Nanobody substitutions against a bacterial PIN domain protein

The starting design is a 114-residue nanobody that sits against a largely helical face of its target, a bacterial PIN domain-containing protein.

Target sequence: MISVLDASALLAYLHQEPGWEAVRKAVGGGYVGAVNWSEVAQKTAHRGLDVGQVRGLLEEVGLSIVPFTSEQAETTALLWEKTRNNGLSLADRSCLALAIVRNATVFTTDRVWAELDLGLDIRVVR

Starting nanobody: QVQLVESGGGLVQVGGSLRLSCVVSGSVRAFLSMGWYRQAPGKRREMVADITFFLDTKYAGSVKGRFTISRDNAKKTSYLQMNNVKPEDTGVYYCRLTNLGEYWGQGTQVTVSS

The predicted pose of the binder on its target:
Amino acid sequence: MISVLDASALLAYLHQEPGWEAVRKAVGGGYVGAVNWSEVAQKTAHRGLDVGQVRGLLEEVGLSIVPFTSEQAETTALLWEKTRNNGLSLADRSCLALAIVRNATVFTTDRVWAELDLGLDIRVVR
Amino acid sequence: QVQLVESGGGLVQVGGSLRLSCVVSGSVRAFLSMGWYRQAPGKRREMVADITFFLDTKYAGSVKGRFTISRDNAKKTSYLQMNNVKPEDTGVYYCRLTNLGEYWGQGTQVTVSS
């Protein structure tokens, strides 16, 4: 329905790693938060590739890059207590916060996210 | 409004080299993957090589070590460098690209002669 993708899912899609086909189905009309986009952009720049071209690819296939708002920042902070023993970064929690605000299904490659009790539909792609 | 134009096909001697190019034009700005497929008379079209936007490559076993795929994302172009060609490399070579959908070129003939 409404999909939110973390950086790992988008990188699997861009690399065509195992599970990328499931991401392909979710990317059209899907969302990525600006924090998680920054992670993808960093990996792109590190490889010497053009960040604008990766953005162009993702937008052309229907992905929307959305801002990290103050409401999301507050939700991100409140997620720390529920996630502190799972090793989730600030960026991971910002992705989950976006999904909470949007009542979205989350796509990730990180199996640890499936263990979270957050009331979210979290789909681990392989 | 997306067009794939292959070039570089033709006649090549066994053991020789040939470079195929595929230029993408039209409204598509970027591509998830670009690839090359080939079809010999009476056979199915088969994958030869594929390259992702991040330059990850895959090859058919029959061409590993002899063929190299590359792409120039700025020029919307993929290349297939064919070295040490063999008679079984004869066929029509098709460029393929993927983003929202799947797009194919018209094909370019490669004929390996002794």
């Amino acid at each position: 329905m409404i999909s939110v993708l973390d950086a790992s899912a988008l990188l699997a899609y861009l690399h065509q790693e195992p599970g990328w086909e499931a991401v392909r189905k979710a990317v059209g009309g899907g969302y990525v938060g600006a924090v998680n986009w920054s992670e993808v952009a960093q990996k792109t720049a590190h490889r010497g590739l053009d960040v604008g071209q990766v953005r162009g690819l993702l937008e052309e296939v229907g992905l929307s890059i959305v801002p990290f708002t103050s409401e999301q920042a507050e939700t991100t902070a409140l997620l720390w207590e529920k996630t502190r023993n799972n090793g989730l970064s600030l960026a991971d929690r910002s992705c989950l916060a976006l999904a909470i605000v949007r009542n979205a299904t989350v796509f990730t490659t990180d199996r640890v996210w499936a263990e979270l009790d957050l009331g979210l539909d979290i789909r681990v792609v392989r | 409004q997306v067009q794939l134009v292959e070039s570089g096909g033709g006649l090549v001697q066994v053991g020789g080299s040939l470079r195929l190019s595929c230029v993408v034009s039209g409204s598509v700005r970027a591509f998830l993957s670009m690839g090359w497929y080939r079809q010999a008379p009476g056979k199915r079209r088969e994958m030869v090589a594929d390259i992702t936007f991040f330059l990850d490559t895959k090859y058919a076993g029959s061409v590993k070590g002899r063929f190299t795929i590359s792409r120039d994302n700025a020029k919307k172009t993929s290349y297939l460098q064919m070295n040490n060609v063999k008679p079984e490399d004869t066929g029509v070579y098709y460029c393929r690209l993927t983003n929202l959908g799947e797009y194919w070129g018209q094909g370019t003939q490669v004929t390996v002669s002794s």

Numbering runs sequentially along each chain and follows no antibody scheme. All structures here are predicted, and every outcome is computed from them rather than measured.

In the nanobody's CDR1, L32 rests on target Y13, L14, W20 and L57, while the backbone of R29 and A30 hydrogen-bonds to target E60. In CDR2, F53 lies against target Q53, V54 and L57, F54 sits among target L11, L14, H15, T44, R47 and L49, and D56 hydrogen-bonds to target H15. In CDR3, L100 touches target V61. Each round alters the nanobody and is compared with the baseline, the best design so far.

Round 1 makes V28->I in CDR1 and F54->W in CDR2. The predicted verdict is a greatly impaired binder. V28 had touched target E60 and F54 had nestled beside target L14 and H15, but the variant cannot be placed with confidence. Tryptophan may be too bulky here, although this round cannot separate the substitutions. Neither is kept.

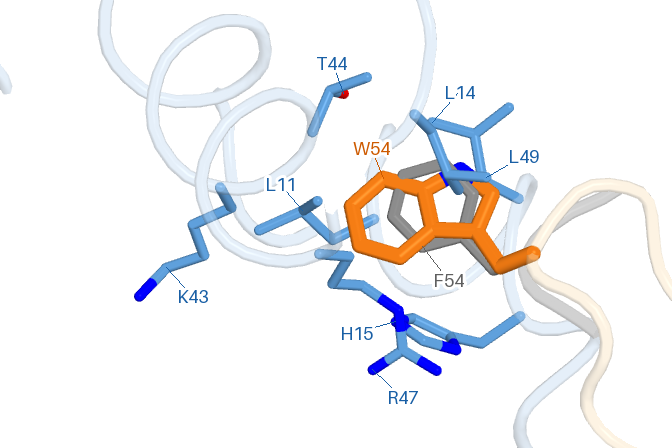
F54->W near target L11, L14, H15, T44, R47 and L49, with the old side chain gray, the new one orange and target residues blue. Dashes in these pictures mark polar contacts in a single prediction; the text goes by what most predictions agree on, which may be fewer bonds.

Round 2 makes A30->S in CDR1. The predicted change in binding is negligible. Like alanine, serine touches target L57 and bonds to target E60 through its backbone, and nanobody T52 now meets target H15. The added hydroxyl appears to contribute little, so the baseline stands.

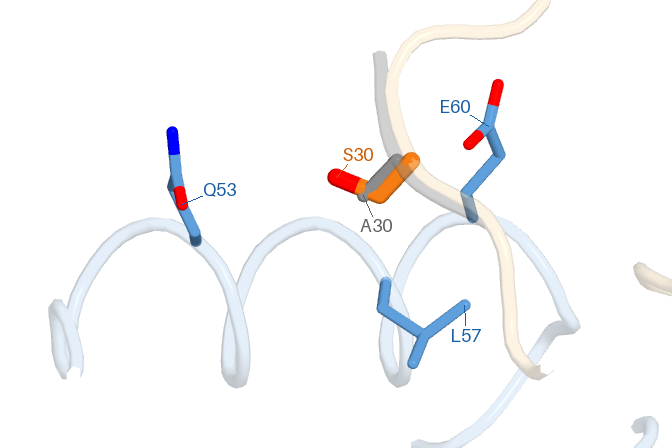
A30->S beside target Q53, L57 and E60.

Round 3 combines V28->I with F54->M, which yields a tighter predicted binder. I28 only grazes target E60. M54 keeps the ring's contacts with target L14, H15, T44 and L49, gives up L11, and forms a backbone hydrogen bond to target R47. Nanobody L55 also settles against target L49. Since round 1 shares V28->I, methionine clearly suits position 54 better than tryptophan, perhaps because a flexible chain adapts to the site. Both substitutions enter the baseline.

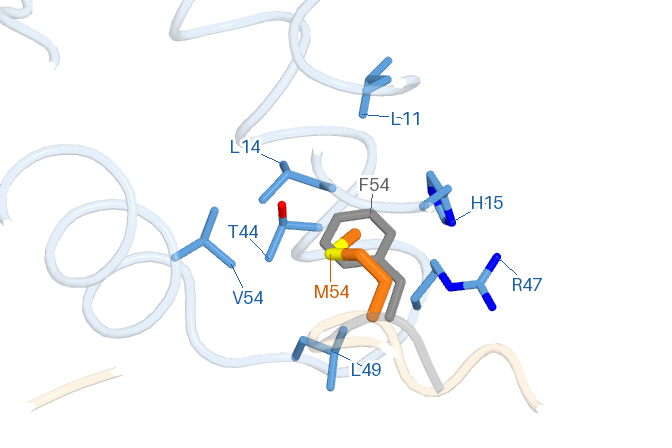
F54->M among target L11, L14, H15, T44, R47 and L49.

Round 4 makes S27->T in CDR1 and L55->H in CDR2. The verdict is an equivalent predicted binder. Threonine, like serine, hardly reaches target E60, and histidine takes over leucine's contact with target L49. These positions seem to tolerate some variety, and neither substitution is kept.

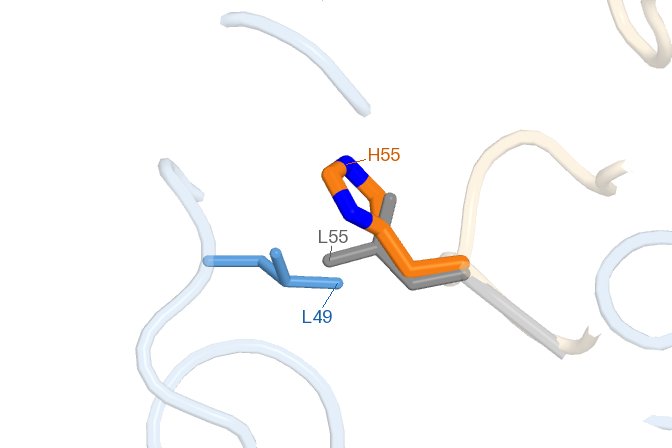
L55->H next to target L49.

Round 5 makes N99->H and L100->S in CDR3. Predicted binding increases. Both positions keep their backbone hydrogen bonds to target R24. Serine loses leucine's contact with target V61, but the histidine ring now lies against target E60 and V61. Target R24 also gains a backbone hydrogen bond from nanobody G101 and a salt bridge with nanobody E102. The loop seems better seated, though the credit cannot be divided. Both are carried forward.

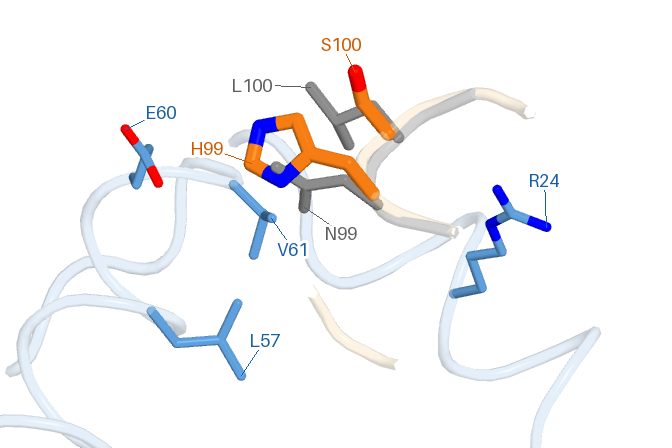
N99->H and L100->S near target R24, E60 and V61.

Round 6 pairs T52->N in CDR2 with T98->V in CDR3, yielding a binder predicted to hold more tightly. Threonine 52 had leaned on target Q16, whereas asparagine hydrogen-bonds to the backbone of target H15, a natural partner for an amide. Position 98 stays at the fringe of target W20 and R24, and the salt bridge from nanobody E102 is lost. The new hydrogen bond is a plausible but unisolated cause. Both join the baseline.

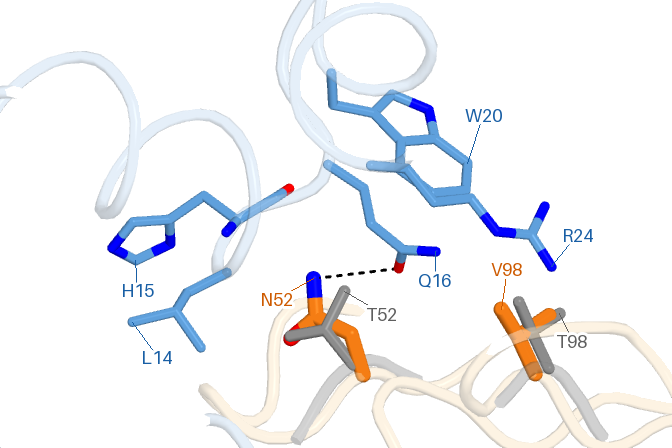
T52->N and T98->V near target H15, Q16, W20 and R24.

Round 7 makes S100->E in CDR3. The modelled verdict is an impaired binder. In the baseline, serine touches target V61 and bonds through its backbone to target R24, but glutamate scarcely reaches either. Nanobody V98 moves onto target W20, while nanobody H99 loses a hydrogen bond to target E60. A longer, charged side chain probably unsettles the loop. Serine stays.

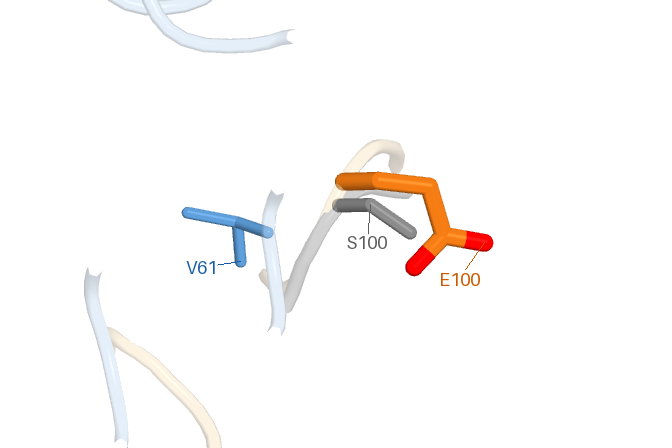
S100->E beside target V61.

Round 8 makes L32->Y in CDR1 and S100->L in CDR3. Predicted binding drops sharply. L32 had fitted against target Y13, L14, Q16 and W20, and S100 against target R24 and V61, but now no reliable arrangement emerges. Earlier designs docked with leucine at 100, so suspicion falls on tyrosine crowding the site at 32. The pair is discarded.

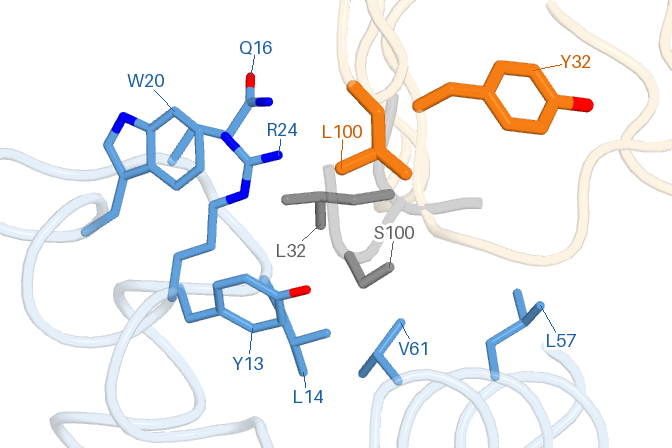
L32->Y and S100->L with target Y13, L14, Q16, W20, R24 and V61.

Round 9 combines N52->L in CDR2 with H99->K in CDR3, which yields a far looser predicted binder. The complex is too uncertain to show new contacts. Leucine cannot make asparagine's side-chain hydrogen bond to the target H15 backbone, and lysine, despite complementing target E60 in charge, lacks the ring that lay on target E60 and V61. Either could be responsible, and neither is kept.

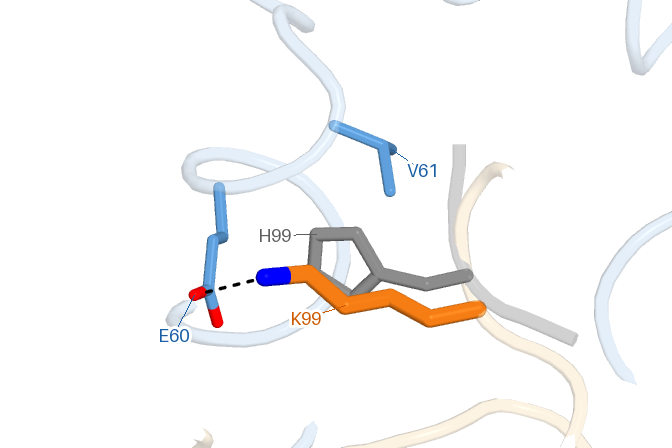
H99->K near target E60 and V61.

Round 10 makes R29->S in CDR1 and H99->Y in CDR3. The computed verdict is an impaired binder. Serine keeps the backbone bond to target E60 and replaces arginine's salt bridge to it with a hydrogen bond. Tyrosine still covers target E60 and V61 but lacks histidine's hydrogen bond to E60. Both alter the polar contacts of the same glutamate, so the cause is ambiguous. The baseline holds.

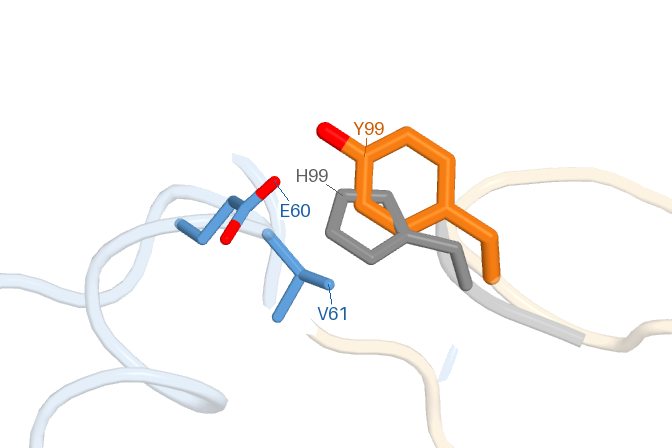
H99->Y against target E60 and V61.

Round 11 makes D50->T and M54->S in CDR2. Predicted binding decreases steeply. D50 only brushed target Q16, and threonine has no consistent contact. Serine hydrogen-bonds to target H15 but gives up methionine's packing and its backbone bond to target R47. Nanobody L55 also leaves target L49, and nanobody D56 loses its bond to target H15. An underfilled site at 54 is the likelier explanation. Both are dropped.

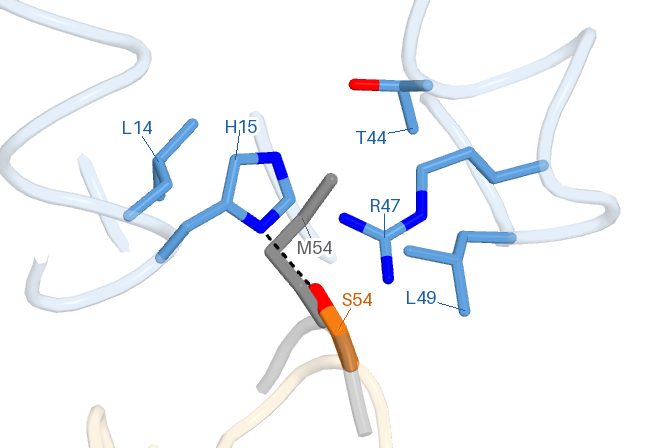
M54->S among target L14, H15, T44, R47 and L49.

Round 12 pairs R29->S in CDR1 with V98->I in CDR3, yielding predicted binding equivalent to the baseline's. S29 again trades the salt bridge with target E60 for a hydrogen bond, and the longer isoleucine reaches target W20 and R24. Unless these effects cancel, the salt bridge is dispensable, which points to H99->Y as the problem in round 10. Neither is adopted.

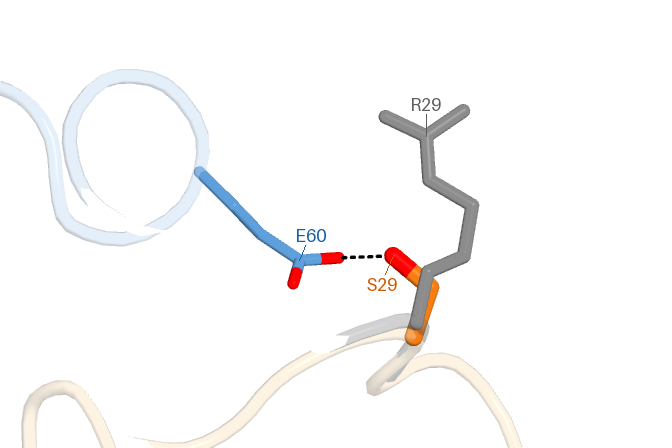
R29->S beside target E60.

Round 13 makes R29->K and F31->I in CDR1. The predicted verdict is an equivalent binder. Lysine loses the salt bridge to target E60 while retaining the backbone bond, and isoleucine, like phenylalanine, only skims target L57. Position 29 again seems to work mainly through its backbone. The baseline is unchanged.

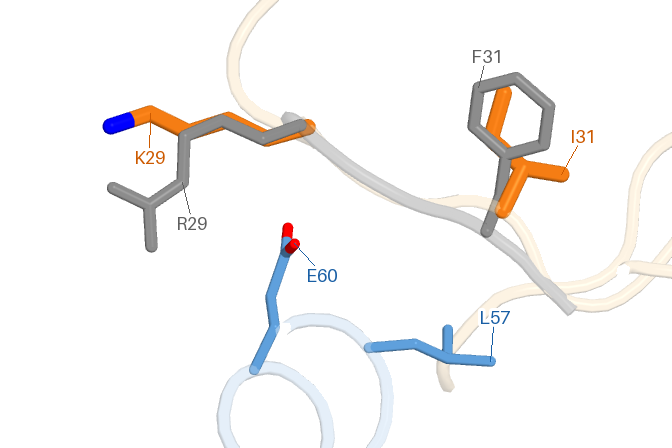
R29->K and F31->I near target L57 and E60.

Round 14 makes F53->I in CDR2. Binding is predicted to increase. The ring had lain on target Q53, V54 and L57, while isoleucine keeps V54 and L57 and exchanges Q53 for L14. Nanobody L32 now touches target L57, and framework N73 of the nanobody touches target Q53. This gain belongs to a single substitution, probably because a compact, branched side chain fits more closely among aliphatic residues. I53 enters the baseline.

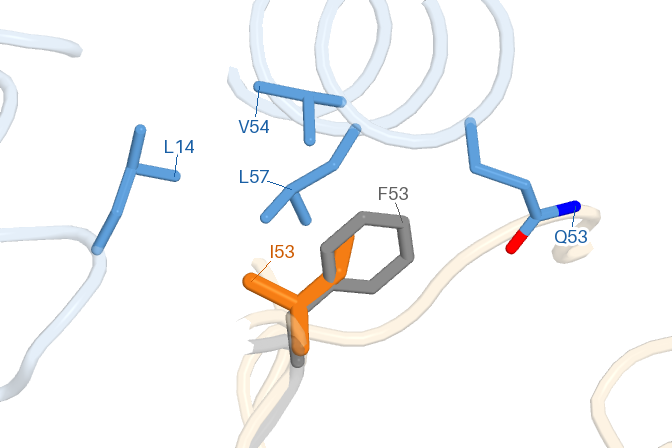
F53->I among target L14, Q53, V54 and L57.

Round 15 combines L55->M in CDR2 with E102->D in CDR3, which yields a tighter modelled binder. Methionine has less contact with target L49 than leucine did. The shorter aspartate forms a salt bridge with target R24, which glutamate had only grazed. Nanobody I53 picks up target Q53, and nanobody R96 comes near the like charge of target R24. The salt bridge may outweigh that repulsion, but neither substitution is tested alone. Both are carried forward.

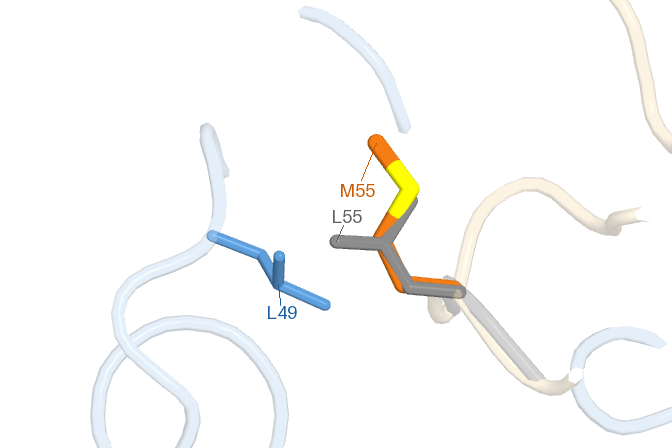
L55->M next to target L49.

Round 16 makes D56->S in CDR2 and S100->W in CDR3. The verdict is a binder with impaired predicted affinity. Aspartate had hydrogen-bonded to target H15 and formed a salt bridge with target R47, while the short, neutral serine barely reaches them. Tryptophan, for all its size, loses the close contact with target V61. Either loss could matter, and the baseline stands.

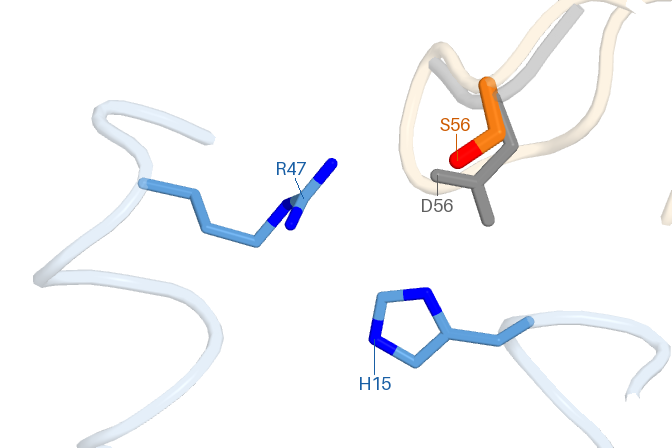
D56->S near target H15 and R47.

Round 17 makes L32->N in CDR1. Predicted binding decreases. Asparagine retains target Q16 and L57 and hydrogen-bonds to the backbone of target Y13, but it loses leucine's packing against target Y13, L14 and W20. The sizes are similar, so polarity is the likely problem: the new bond, even with small gains elsewhere, does not seem to repay the lost hydrophobic contact. Leucine stays.

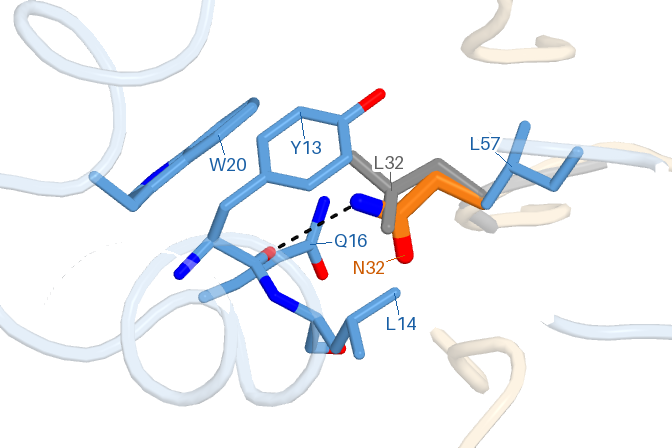
L32->N among target Y13, L14, Q16, W20 and L57.

Round 18 pairs R29->H with L32->D in CDR1, yielding a much looser predicted binder. Histidine loses the backbone bond to target E60. Aspartate hydrogen-bonds to target Y13 and forms a salt bridge with target R24, but leaves target L14, Q16, W20 and L57. Nanobody I53 and S100 also lose contacts. Placing a charge on this hydrophobic patch is probably costly, though H29 may contribute. Neither is kept.

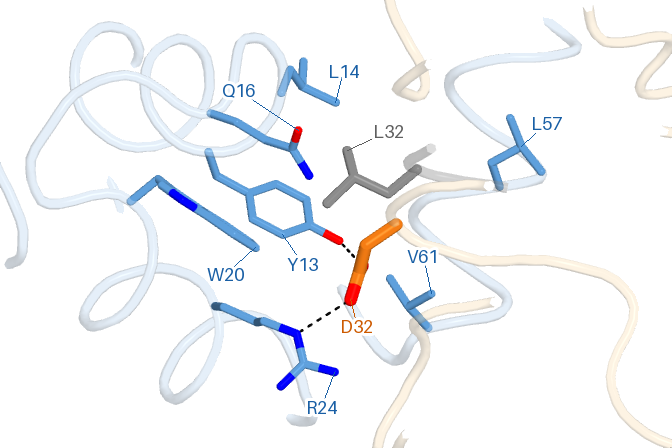
L32->D with target Y13, L14, W20, R24 and L57.

Round 19 makes R29->Y in CDR1 and G101->R in CDR3. The predicted verdict is an equivalent binder. Tyrosine keeps the backbone bond to target E60 and adds contact with target Q53 and G56, while arginine loses glycine's backbone bond to target R24. A gain and a loss may be cancelling. The baseline remains.

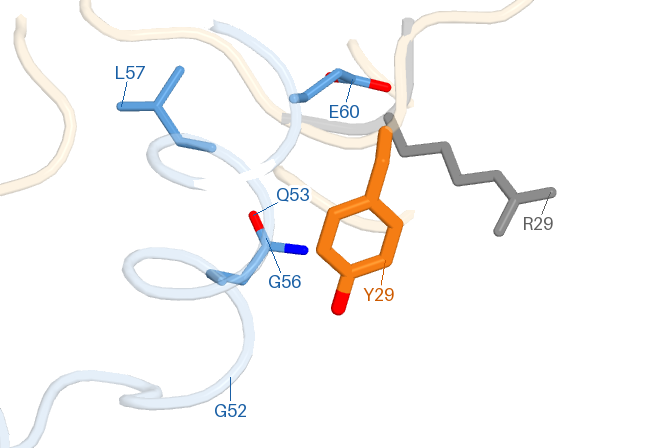
R29->Y near target Q53, G56 and E60.

The best design is therefore the baseline from round 15, carrying V28->I, T52->N, F53->I, F54->M, L55->M, T98->V, N99->H, L100->S and E102->D. Its interface is modelled with confidence, and it is predicted to bind far better than the start.

Best nanobody: QVQLVESGGGLVQVGGSLRLSCVVSGSIRAFLSMGWYRQAPGKRREMVADINIMMDTKYAGSVKGRFTISRDNAKKTSYLQMNNVKPEDTGVYYCRLVHSGDYWGQGTQVTVSS

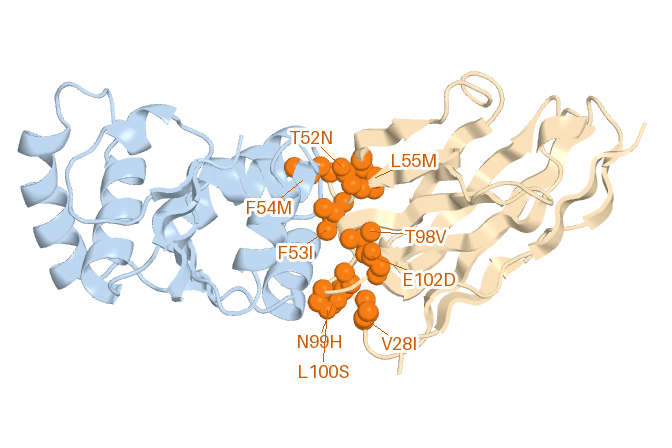
The whole final complex, with the target pale blue, the nanobody pale orange and side chains that differ from the start as orange spheres.

The predictions favor a binder that covers the hydrophobic surface around target L14 with medium-sized nonpolar side chains: leucine at 32 against target Y13, W20 and L57, isoleucine at 53 against target V54 and L57, and methionine at 54 against target H15 and L49. Around this core they favor well-placed polar partners, although most were tested only in pairs. Nanobody N52 meets the target H15 backbone, D56 meets target H15 and R47, H99 meets target E60, and D102 meets target R24. A small serine suits position 100. Backbone bonds from CDR1 to target E60 and from CDR3 to target R24 complete the interface, and position 29 accepts varied side chains when its backbone bond survives.

The predictions argue against polar or charged residues at 32, glutamate at 100 and tryptophan at 54. On less direct evidence, they also disfavor tyrosine at 32, serine at 54 and the loss of H99. At the core positions, a new hydrogen bond or salt bridge is not expected to make up for lost hydrophobic packing.